# Redesigning a minibinder against a DUF3795 protein

The target is a DUF3795 domain-containing protein from Bacteroidota, possibly just one domain of it. The binding site combines helical surfaces with neighbouring loops, and the binder is a 75-residue helical miniprotein.

Target: MQLEELVNHKLFAYCGLYCSSCSVYNLSQEDPSKLQAIANRLNQSIEETRCNGCRSDKVSLHCSSCELKDCAISRGINFCSECSDYPCDELKSFQSRMPHRAELFESLDFLKNHSLEEWEAKMVADFSCCDCGTINSPYNISCRKCAAIPGSPFIERNLEKIKQQLGILMK

Starting binder: NKKAKPFLKILNAFPFIDVYSVIIFIELMKEKGYYSKKLDEIYEELEDIKDNKYSSDEVEKKFDEAYKKLKKLLQ

Predicted complex (target, then binder):
Amino acid sequence: MQLEELVNHKLFAYCGLYCSSCSVYNLSQEDPSKLQAIANRLNQSIEETRCNGCRSDKVSLHCSSCELKDCAISRGINFCSECSDYPCDELKSFQSRMPHRAELFESLDFLKNHSLEEWEAKMVADFSCCDCGTINSPYNISCRKCAAIPGSPFIERNLEKIKQQLGILMK
Amino acid sequence: NKKAKPFLKILNAFPFIDVYSVIIFIELMKEKGYYSKKLDEIYEELEDIKDNKYSSDEVEKKFDEAYKKLKKLLQ
Repeated sequence: MQLEELVNHKLFAYCGLYCSSCSVYNLSQEDPSKLQAIANRLNQSIEETRCNGCRSDKVSLHCSSCELKDCAISRGINFCSECSDYPCDELKSFQSRMPHRAELFESLDFLKNHSLEEWEAKMVADFSCCDCGTINSPYNISCRKCAAIPGSPFIERNLEKIKQQLGILMK
Repeated sequence: NKKAKPFLKILNAFPFIDVYSVIIFIELMKEKGYYSKKLDEIYEELEDIKDNKYSSDEVEKKFDEAYKKLKKLLQ
């Protein structure tokens, strides 16, 4: 249904990340009380941490001034992959700050040549636990529901690279 | 230990949100030369959670306790 797909645009960040694979989003929908640990790390209340999706009217406070989102909105584009300056230095910096963003540019490049429906199917496949089907985040090394390892095909492909980059950052 | 400060910065900057991710973090600390009896005790607590069939609520509590101990150790 195209109307349902348009409503689901609220789950698609401008930067190539997928809201249904975000821990903050998932816990906000499933059980906000489990946000307490994340909230503490962000020095925010649970309510300030809750998120209904990057394009919604309720985003976590730590995401409220995202430069990538503000830039995309100001340029009138739906994704950074649509920008004439893609791939810009701000995107490269965003990707490199978190090793777990290893496939950010693969995600955005996919969007250049595929429908939103195809992109969402890819995201679901990349982040779903092969044992129980739970959608996990890039930060879930094991599945957040059934504890299977790897927690997703994304982790299977990227864990060694993520460990290597974390080791470089830890010096 | 002078080496602990860079580890605390990384621990705070990244979402180490599950038992396995913190086990990996501790293993990386050891690869970088950080050893202590307290670190080994925290590692064993995390292995206990990984190797046993605790309820979801108990896993959450035990993980939070181990994570707080790690953060305190590195301060």

All structures and changes in binding here are computed, not measured. Each variant adds mutations to the best binder design so far and is compared with it.

## 1. F14M + K68M

Binder loop residue Phe14 rests on target Met98, Pro99, Leu166 and Leu169; Lys68 has no lasting contact. What do two methionines do?

Prediction: a gain, and both are kept. Met14 touches target Met98, Tyr139 and Leu166, while Met68 stays free. Binder Pro15 now hydrogen-bonds through its backbone to target Arg41, so a flexible side chain may let the loop settle.

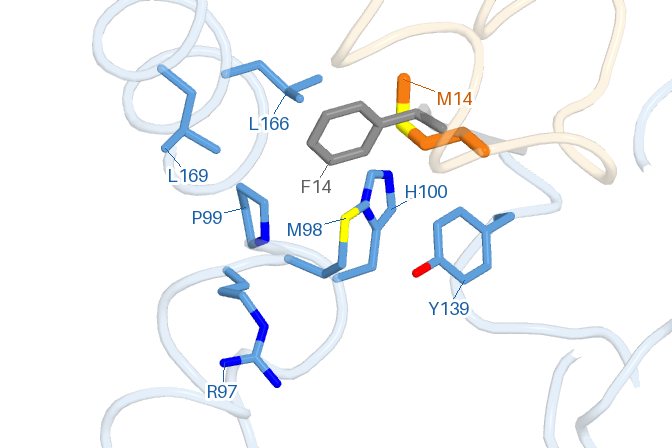
F14M near target Met98, Tyr139 and Leu166, with the old side chain gray, the new orange and target residues blue. Here and below, any dashes link polar atoms that lie close in one sampled model; some don't hold up in repeat predictions, and the text doesn't count them.

## 2. D18E + Y20I + Y67F

Binder Asp18 hydrogen-bonds to the backbone of target Ile141 and Ser142. Tyr20 covers those residues and Ile149, and Tyr67 meets target Arg41. How do the replacements fare?

Prediction: a large loss. Glu18 drops the hydrogen bonds, Ile20 holds only Ile141, and Phe67 grazes Arg41. Glutamate may be too long for this backbone site.

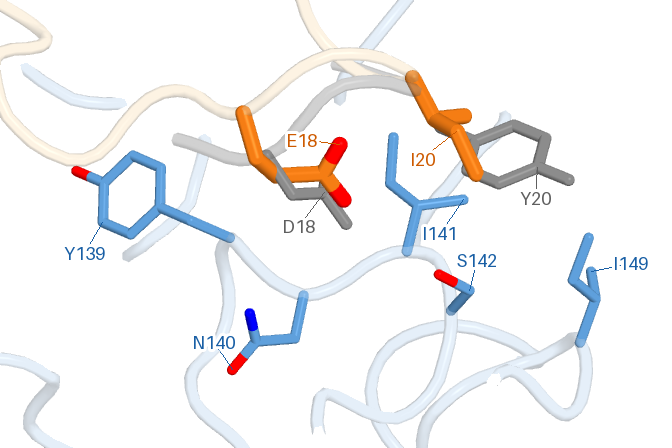
D18E and Y20I beside target Ile141, Ser142 and Ile149.

## 3. F7L + Y20R + D64Q

Binder Phe7 touches target Met170, Tyr20 lies against Ile141, and Asp64 forms a salt bridge with target Arg41. What follows from changing all three?

Prediction: the loss is large, and the binder shifts. Arg20 keeps its neighbours, but Leu7 hardly reaches Met170 and Gln64 disengages. Weaker packing and the missing charge could both contribute.

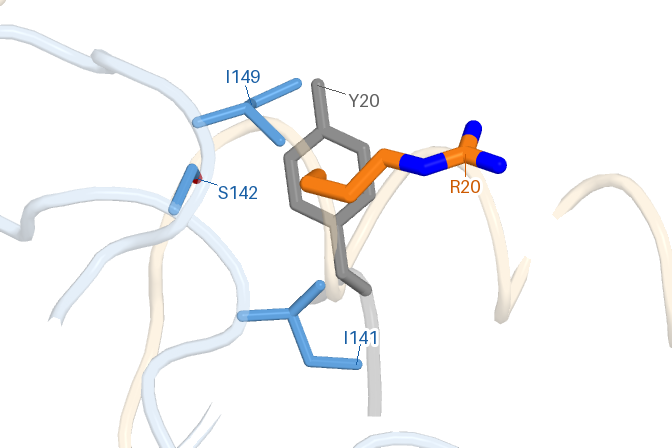
Y20R with target Ile141, Ser142 and Ile149.

## 4. A13V + M14R + F25Y

Binder Ala13 brushes target Met98, Met14 sits among Met98, Tyr139 and Leu166, and Phe25 meets Met170. How does a more polar face do?

Prediction: a steep loss. Val13 adds little, Arg14 leaves Leu166, and Tyr25 scarcely touches Met170. These greasy surfaces probably compensate poorly for burying polar groups.

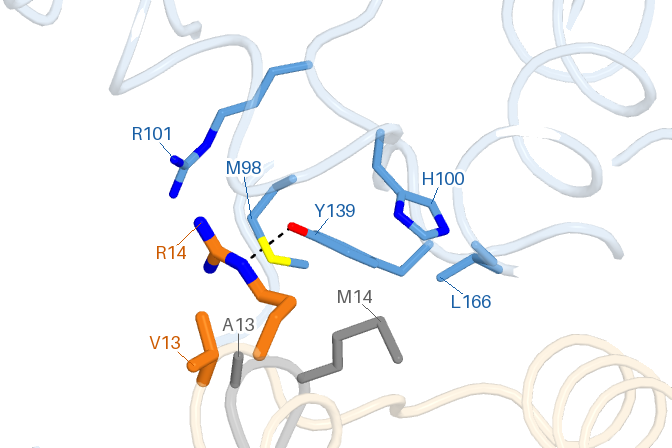
M14R and A13V near target Met98, Tyr139 and Leu166.

## 5. S21E + I24L + E60M

Binder Ser21 hydrogen-bonds to the target's Tyr139 backbone, Ile24 touches Lys163, and Glu60 pairs with Lys34. Which way does this variant go?

Prediction: a large loss. Glu21 bonds to target His100 and Leu24 retains Lys163, but Lys34 loses its salt bridges to binder positions 57 and 60, a plausible cost.

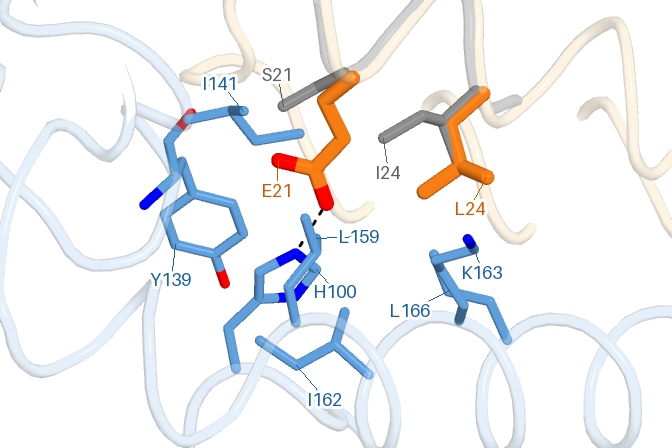
S21E and I24L near target His100, Ile141 and Lys163.

## 6. I10W + Y20W + D57V

Binder Ile10 contacts target Leu169 and Met170, Tyr20 covers Ile141, Ser142 and Ile149, and Asp57 pairs with Lys34. What does added hydrophobic bulk bring?

Prediction: a heavy loss. Trp10 adds a hydrogen bond to Leu169's backbone, but Trp20 leaves Ser142 and Val57 gives up the salt bridge. Crowding or the lost charge may be responsible.

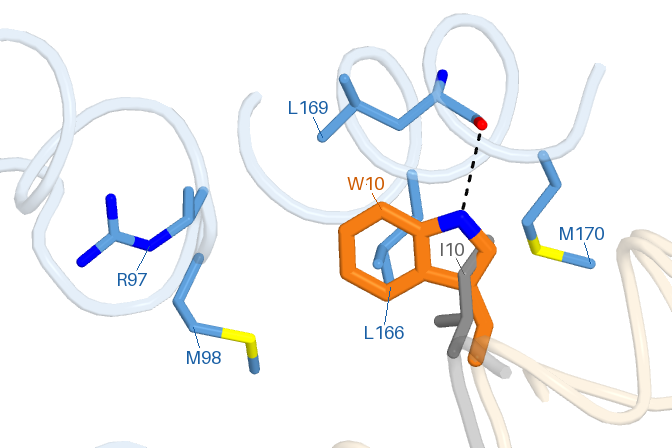
I10W against target Leu169 and Met170.

## 7. I17Y + I24M

Binder Ile17 leans on target Tyr139, and Ile24 on Lys163. Does longer reach matter?

Prediction: essentially no change; neither is kept. Tyr17 moves to target Ser23, Ile38 and Arg41, and Met24 adds Ile141. Binder Pro15 loses Arg41, perhaps cancelling the benefit.

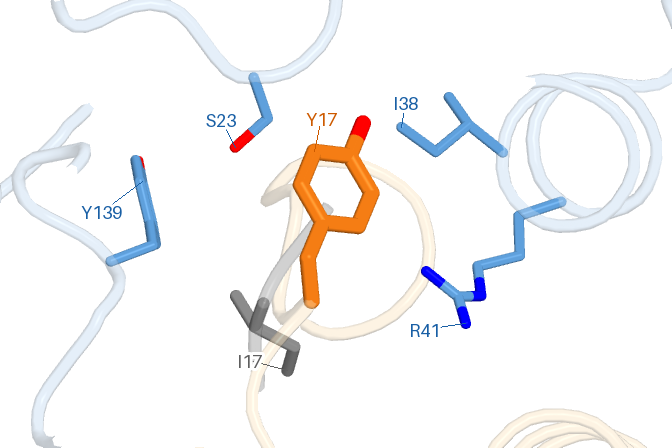
I17Y among target Ser23, Ile38, Arg41 and Tyr139.

## 8. F16I + Y20F + F63M

Binder Phe16 touches target Ile38 and Tyr139, Tyr20 sits by Ile141, and Phe63 skims Arg41. What happens when these aromatics change?

Prediction: a large loss. The binder cannot be placed reliably, so contacts offer no explanation.

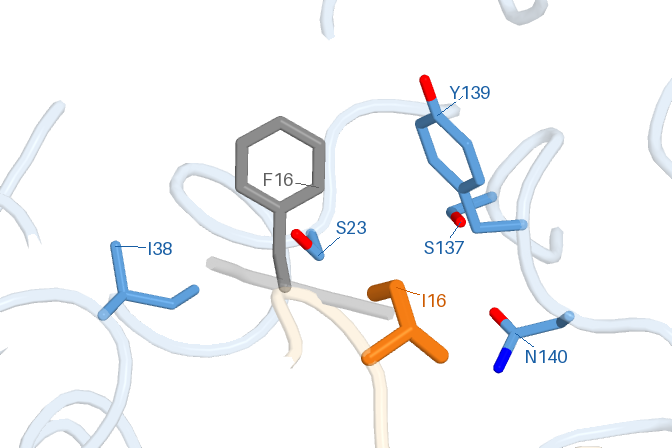
F16I near target Ile38 and Tyr139.

## 9. I10F + D18E + K71R

Binder Ile10 meets target Leu169 and Met170, Asp18 bonds to the Ile141 and Ser142 backbone, and Lys71 to that of Arg41. How do larger relatives compare?

Prediction: a severe loss, with no dependable binding pose. D18E recurs from variant 2, making it suspect, though it is never tested alone.

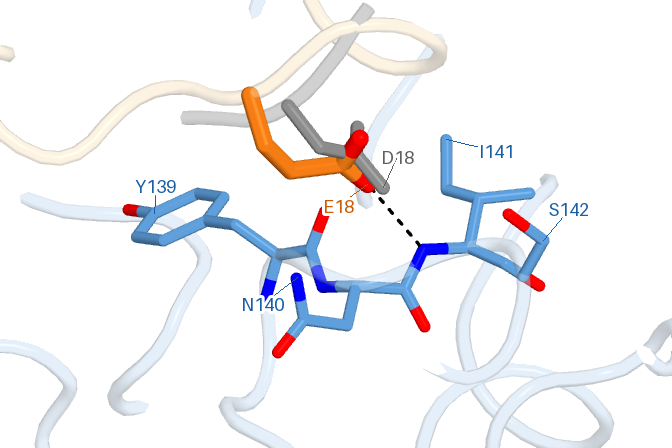
D18E beside target Asn140, Ile141 and Ser142.

## 10. P6K + I17L + Y20H

Binder Pro6, in the first helix, has no stable contact; Ile17 touches target Tyr139, and Tyr20 covers Ile141, Ser142 and Ile149. What does this combination yield?

Prediction: a gain, and all three carry forward. Lys6 lies against target Met170 and hydrogen-bonds to Lys171's backbone. His20 retains Ile141 and Ile149, while Leu17 touches only lightly. The new anchor may help, as may removing a helical proline.

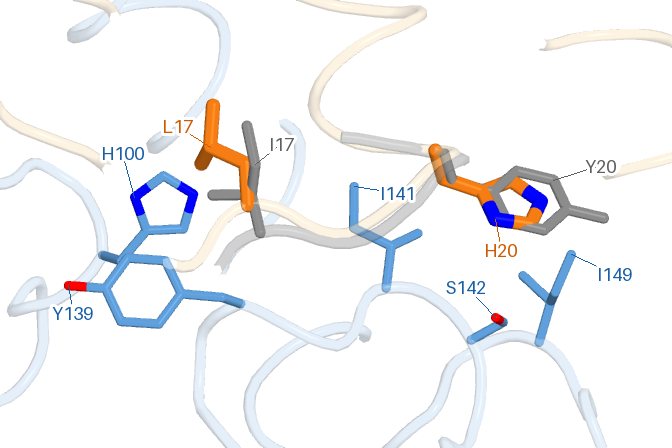
Y20H and I17L near target Tyr139, Ile141 and Ile149.

## 11. L28K + K32N + S56I

Binder Leu28 covers target Leu166, Gly167 and Met170. Lys32 hydrogen-bonds to Gly167's backbone, and Ser56 to target Lys34. How much do these contacts matter?

Prediction: no real change, so the variant is set aside. Both hydrogen bonds go, but Asn32 meets Met170 and Lys28 spans Lys163, Leu166 and Met170. Lysine's hydrocarbon stem probably stands in for leucine.

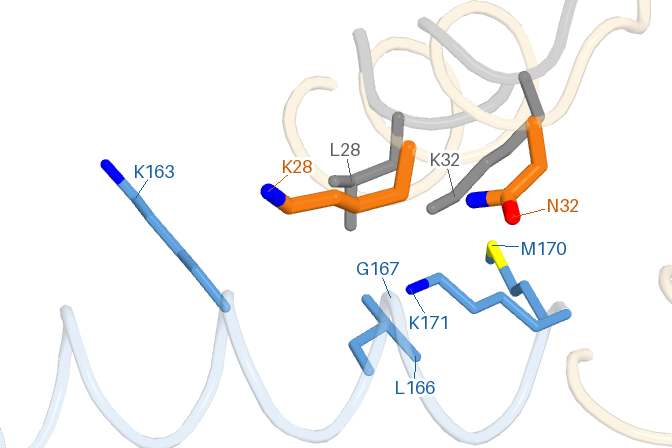
L28K and K32N along target Lys163, Leu166, Gly167 and Met170.

## 12. L28Y + D64F + Y67E

Binder Leu28 again starts on target Leu166, Gly167 and Met170; Asp64 grazes Ala37 and Asn40, and Tyr67 touches Arg41. What does redistributing rings and charge do?

Prediction: a large loss, with the binder displaced. Tyr28 holds only Met170, bonding to its backbone, and Phe64 and Glu67 make no lasting contact. The ring at 28 may fit poorly, and losing Tyr67 may compound that.

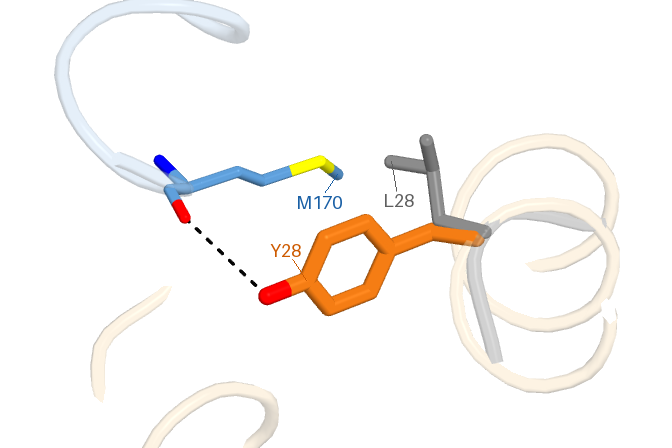
L28Y by target Met170, with the old binder laid onto the new pose.

## 13. A13M + S21G + S56I

Binder Ala13 brushes target Met98, Ser21 skims Tyr139 and Ile141, and Ser56 hydrogen-bonds to Lys34. What comes of these peripheral mutations?

Prediction: a gain, and the three are adopted. Met13 settles against Met98, while Gly21 and Ile56 make only glancing contact. The added hydrophobic packing is a likely, though unisolated, cause.

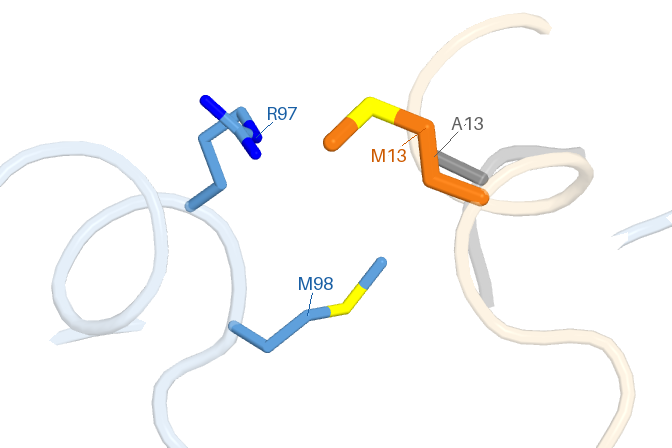
A13M beside target Arg97 and Met98.

## 14. K37D + E60D

Binder Lys37 has no steady partner, while Glu60 pairs with target Lys34. What difference do two aspartates make?

Prediction: little or none; neither is retained. Asp37 stays free and Asp60 preserves the salt bridge, suggesting that charge matters more than length here.

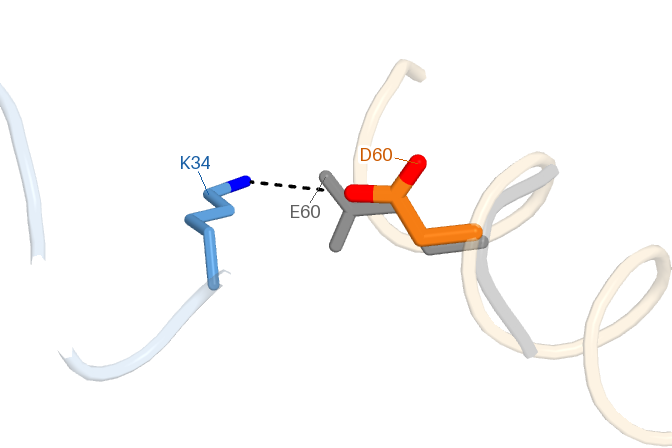
E60D with target Lys34.

## 15. L28V + K32N + Y34F

Binder Leu28 and Lys32 flank target Gly167, and binder Tyr34 has no regular contact. How do smaller side chains perform?

Prediction: about level, and the variant is dropped. Val28 touches target Lys163, Leu166 and Met170, and Asn32 meets Met170. Extra packing by binder Ile24, Phe25 and Met29 may compensate for the lost bulk.

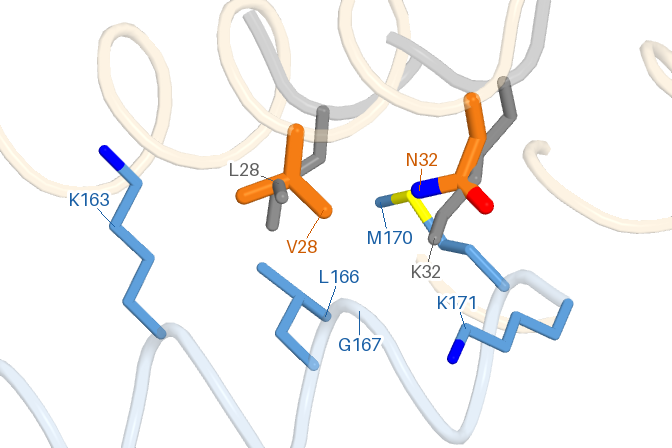
L28V and K32N near target Lys163, Leu166 and Met170.

## 16. F16Y + K32R + E60D

Binder Phe16 nestles among target Val24, Ile38, His62 and Tyr139. Lys32 bonds to Gly167, and Glu60 pairs with Lys34. Do conservative swaps move anything?

Prediction: no appreciable change; none is kept. Tyr16 hydrogen-bonds to His62 and Arg32 retains Gly167, but Asp60 nearly leaves Lys34. These effects may offset one another.

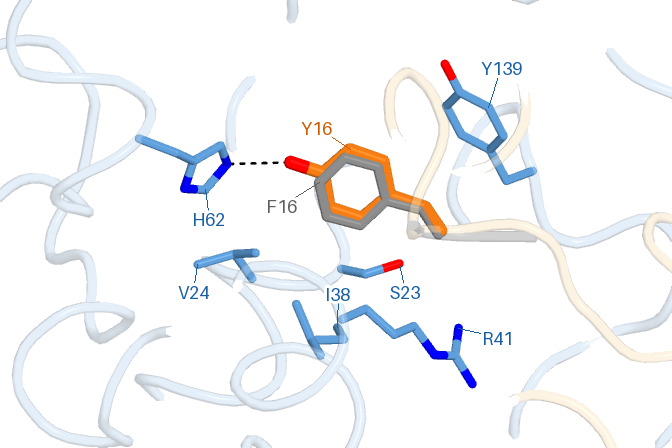
F16Y among target Val24, Ile38, His62 and Tyr139.

## 17. G21R + I24L + L28I

In the binder's second helix, Gly21 grazes target Ile141, Ile24 touches Lys163, and Leu28 covers Leu166, Gly167 and Met170. What does reshaping this face do?

Prediction: a large loss. Arg21 bonds to target Pro138's backbone, Leu24 adds Leu166, and Ile28 keeps its partners, so these contacts hardly explain it. As in variant 5, a long, charged residue at 21 accompanies I24L; either could be responsible.

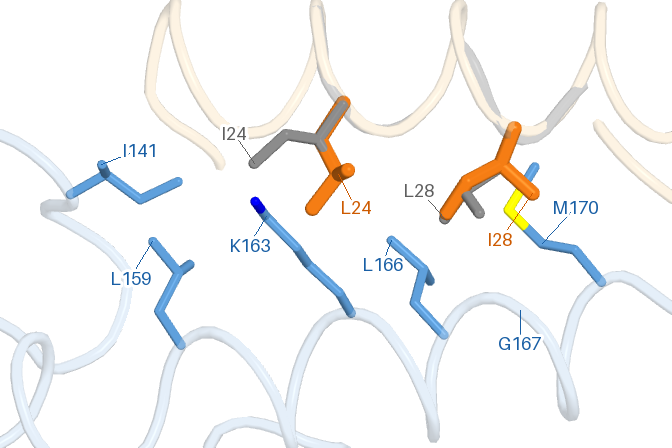
L28I and I24L along target Lys163, Leu166 and Met170.

## 18. I10L + F16Q + F63T

Binder Ile10 touches target Leu169 and Met170, Phe16 sits among Val24, Ile38, His62 and Tyr139, and Phe63 skims Arg41. How much do the rings contribute?

Prediction: roughly unchanged, and nothing is carried forward. Leu10 keeps both partners, Thr63 remains marginal, and Gln16 touches target Ser23 and Tyr139. Position 16 apparently need not be aromatic.

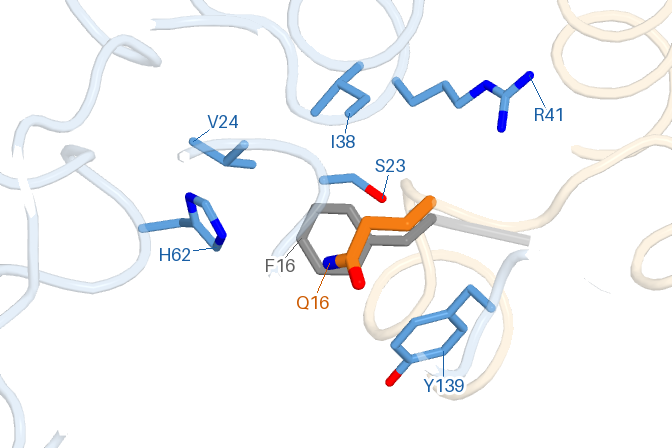
F16Q near target Ser23 and Tyr139.

## What the target wants

The best design is variant 13, combining P6K + A13M + F14M + I17L + Y20H + S21G + S56I + K68M. It shows a large predicted gain over the start, with a confidently modelled interface.

Final binder: NKKAKKFLKILNMMPFLDVHGVIIFIELMKEKGYYSKKLDEIYEELEDIKDNKYSIDEVEKKFDEAYMKLKKLLQ

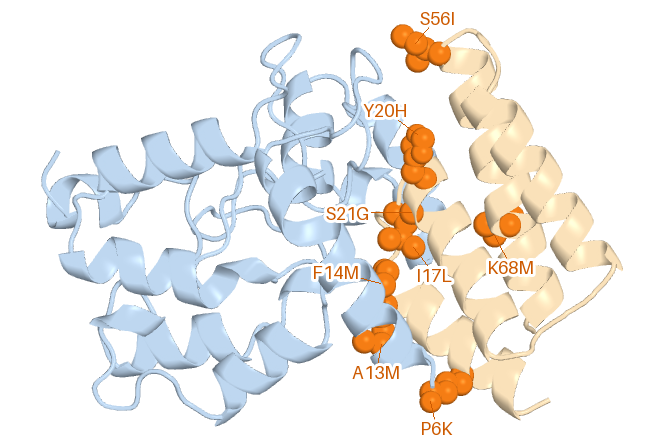
The final complex, target pale blue and binder pale orange, with side chains that differ from the start as orange spheres.

The predictions favor hydrophobic cover for target Leu166, Leu169 and Met170, supplied by binder Phe7, an aliphatic residue at 10, Phe25 and Leu28, with Lys6 bonding to the backbone alongside. They also favor methionines at binder positions 13 and 14 against target Met98.

Binder Asp18 suits the backbone of target Ile141 and Ser142, with histidine or tyrosine at 20 and a small residue at 21. Acids at binder 57 and 60 complement target Lys34, while binder Pro15 and Tyr67 hold target Arg41. Binder positions 16, 17 and 32 tolerate more variety.

The predictions disfavor variants with glutamate at binder position 18, aromatics at 10 or 28, arginine at 14, long charged residues at 21, leucine at 24, or hydrophobic replacements for the acids facing target Lys34. Because mutations always come in groups, each individual preference remains an inference.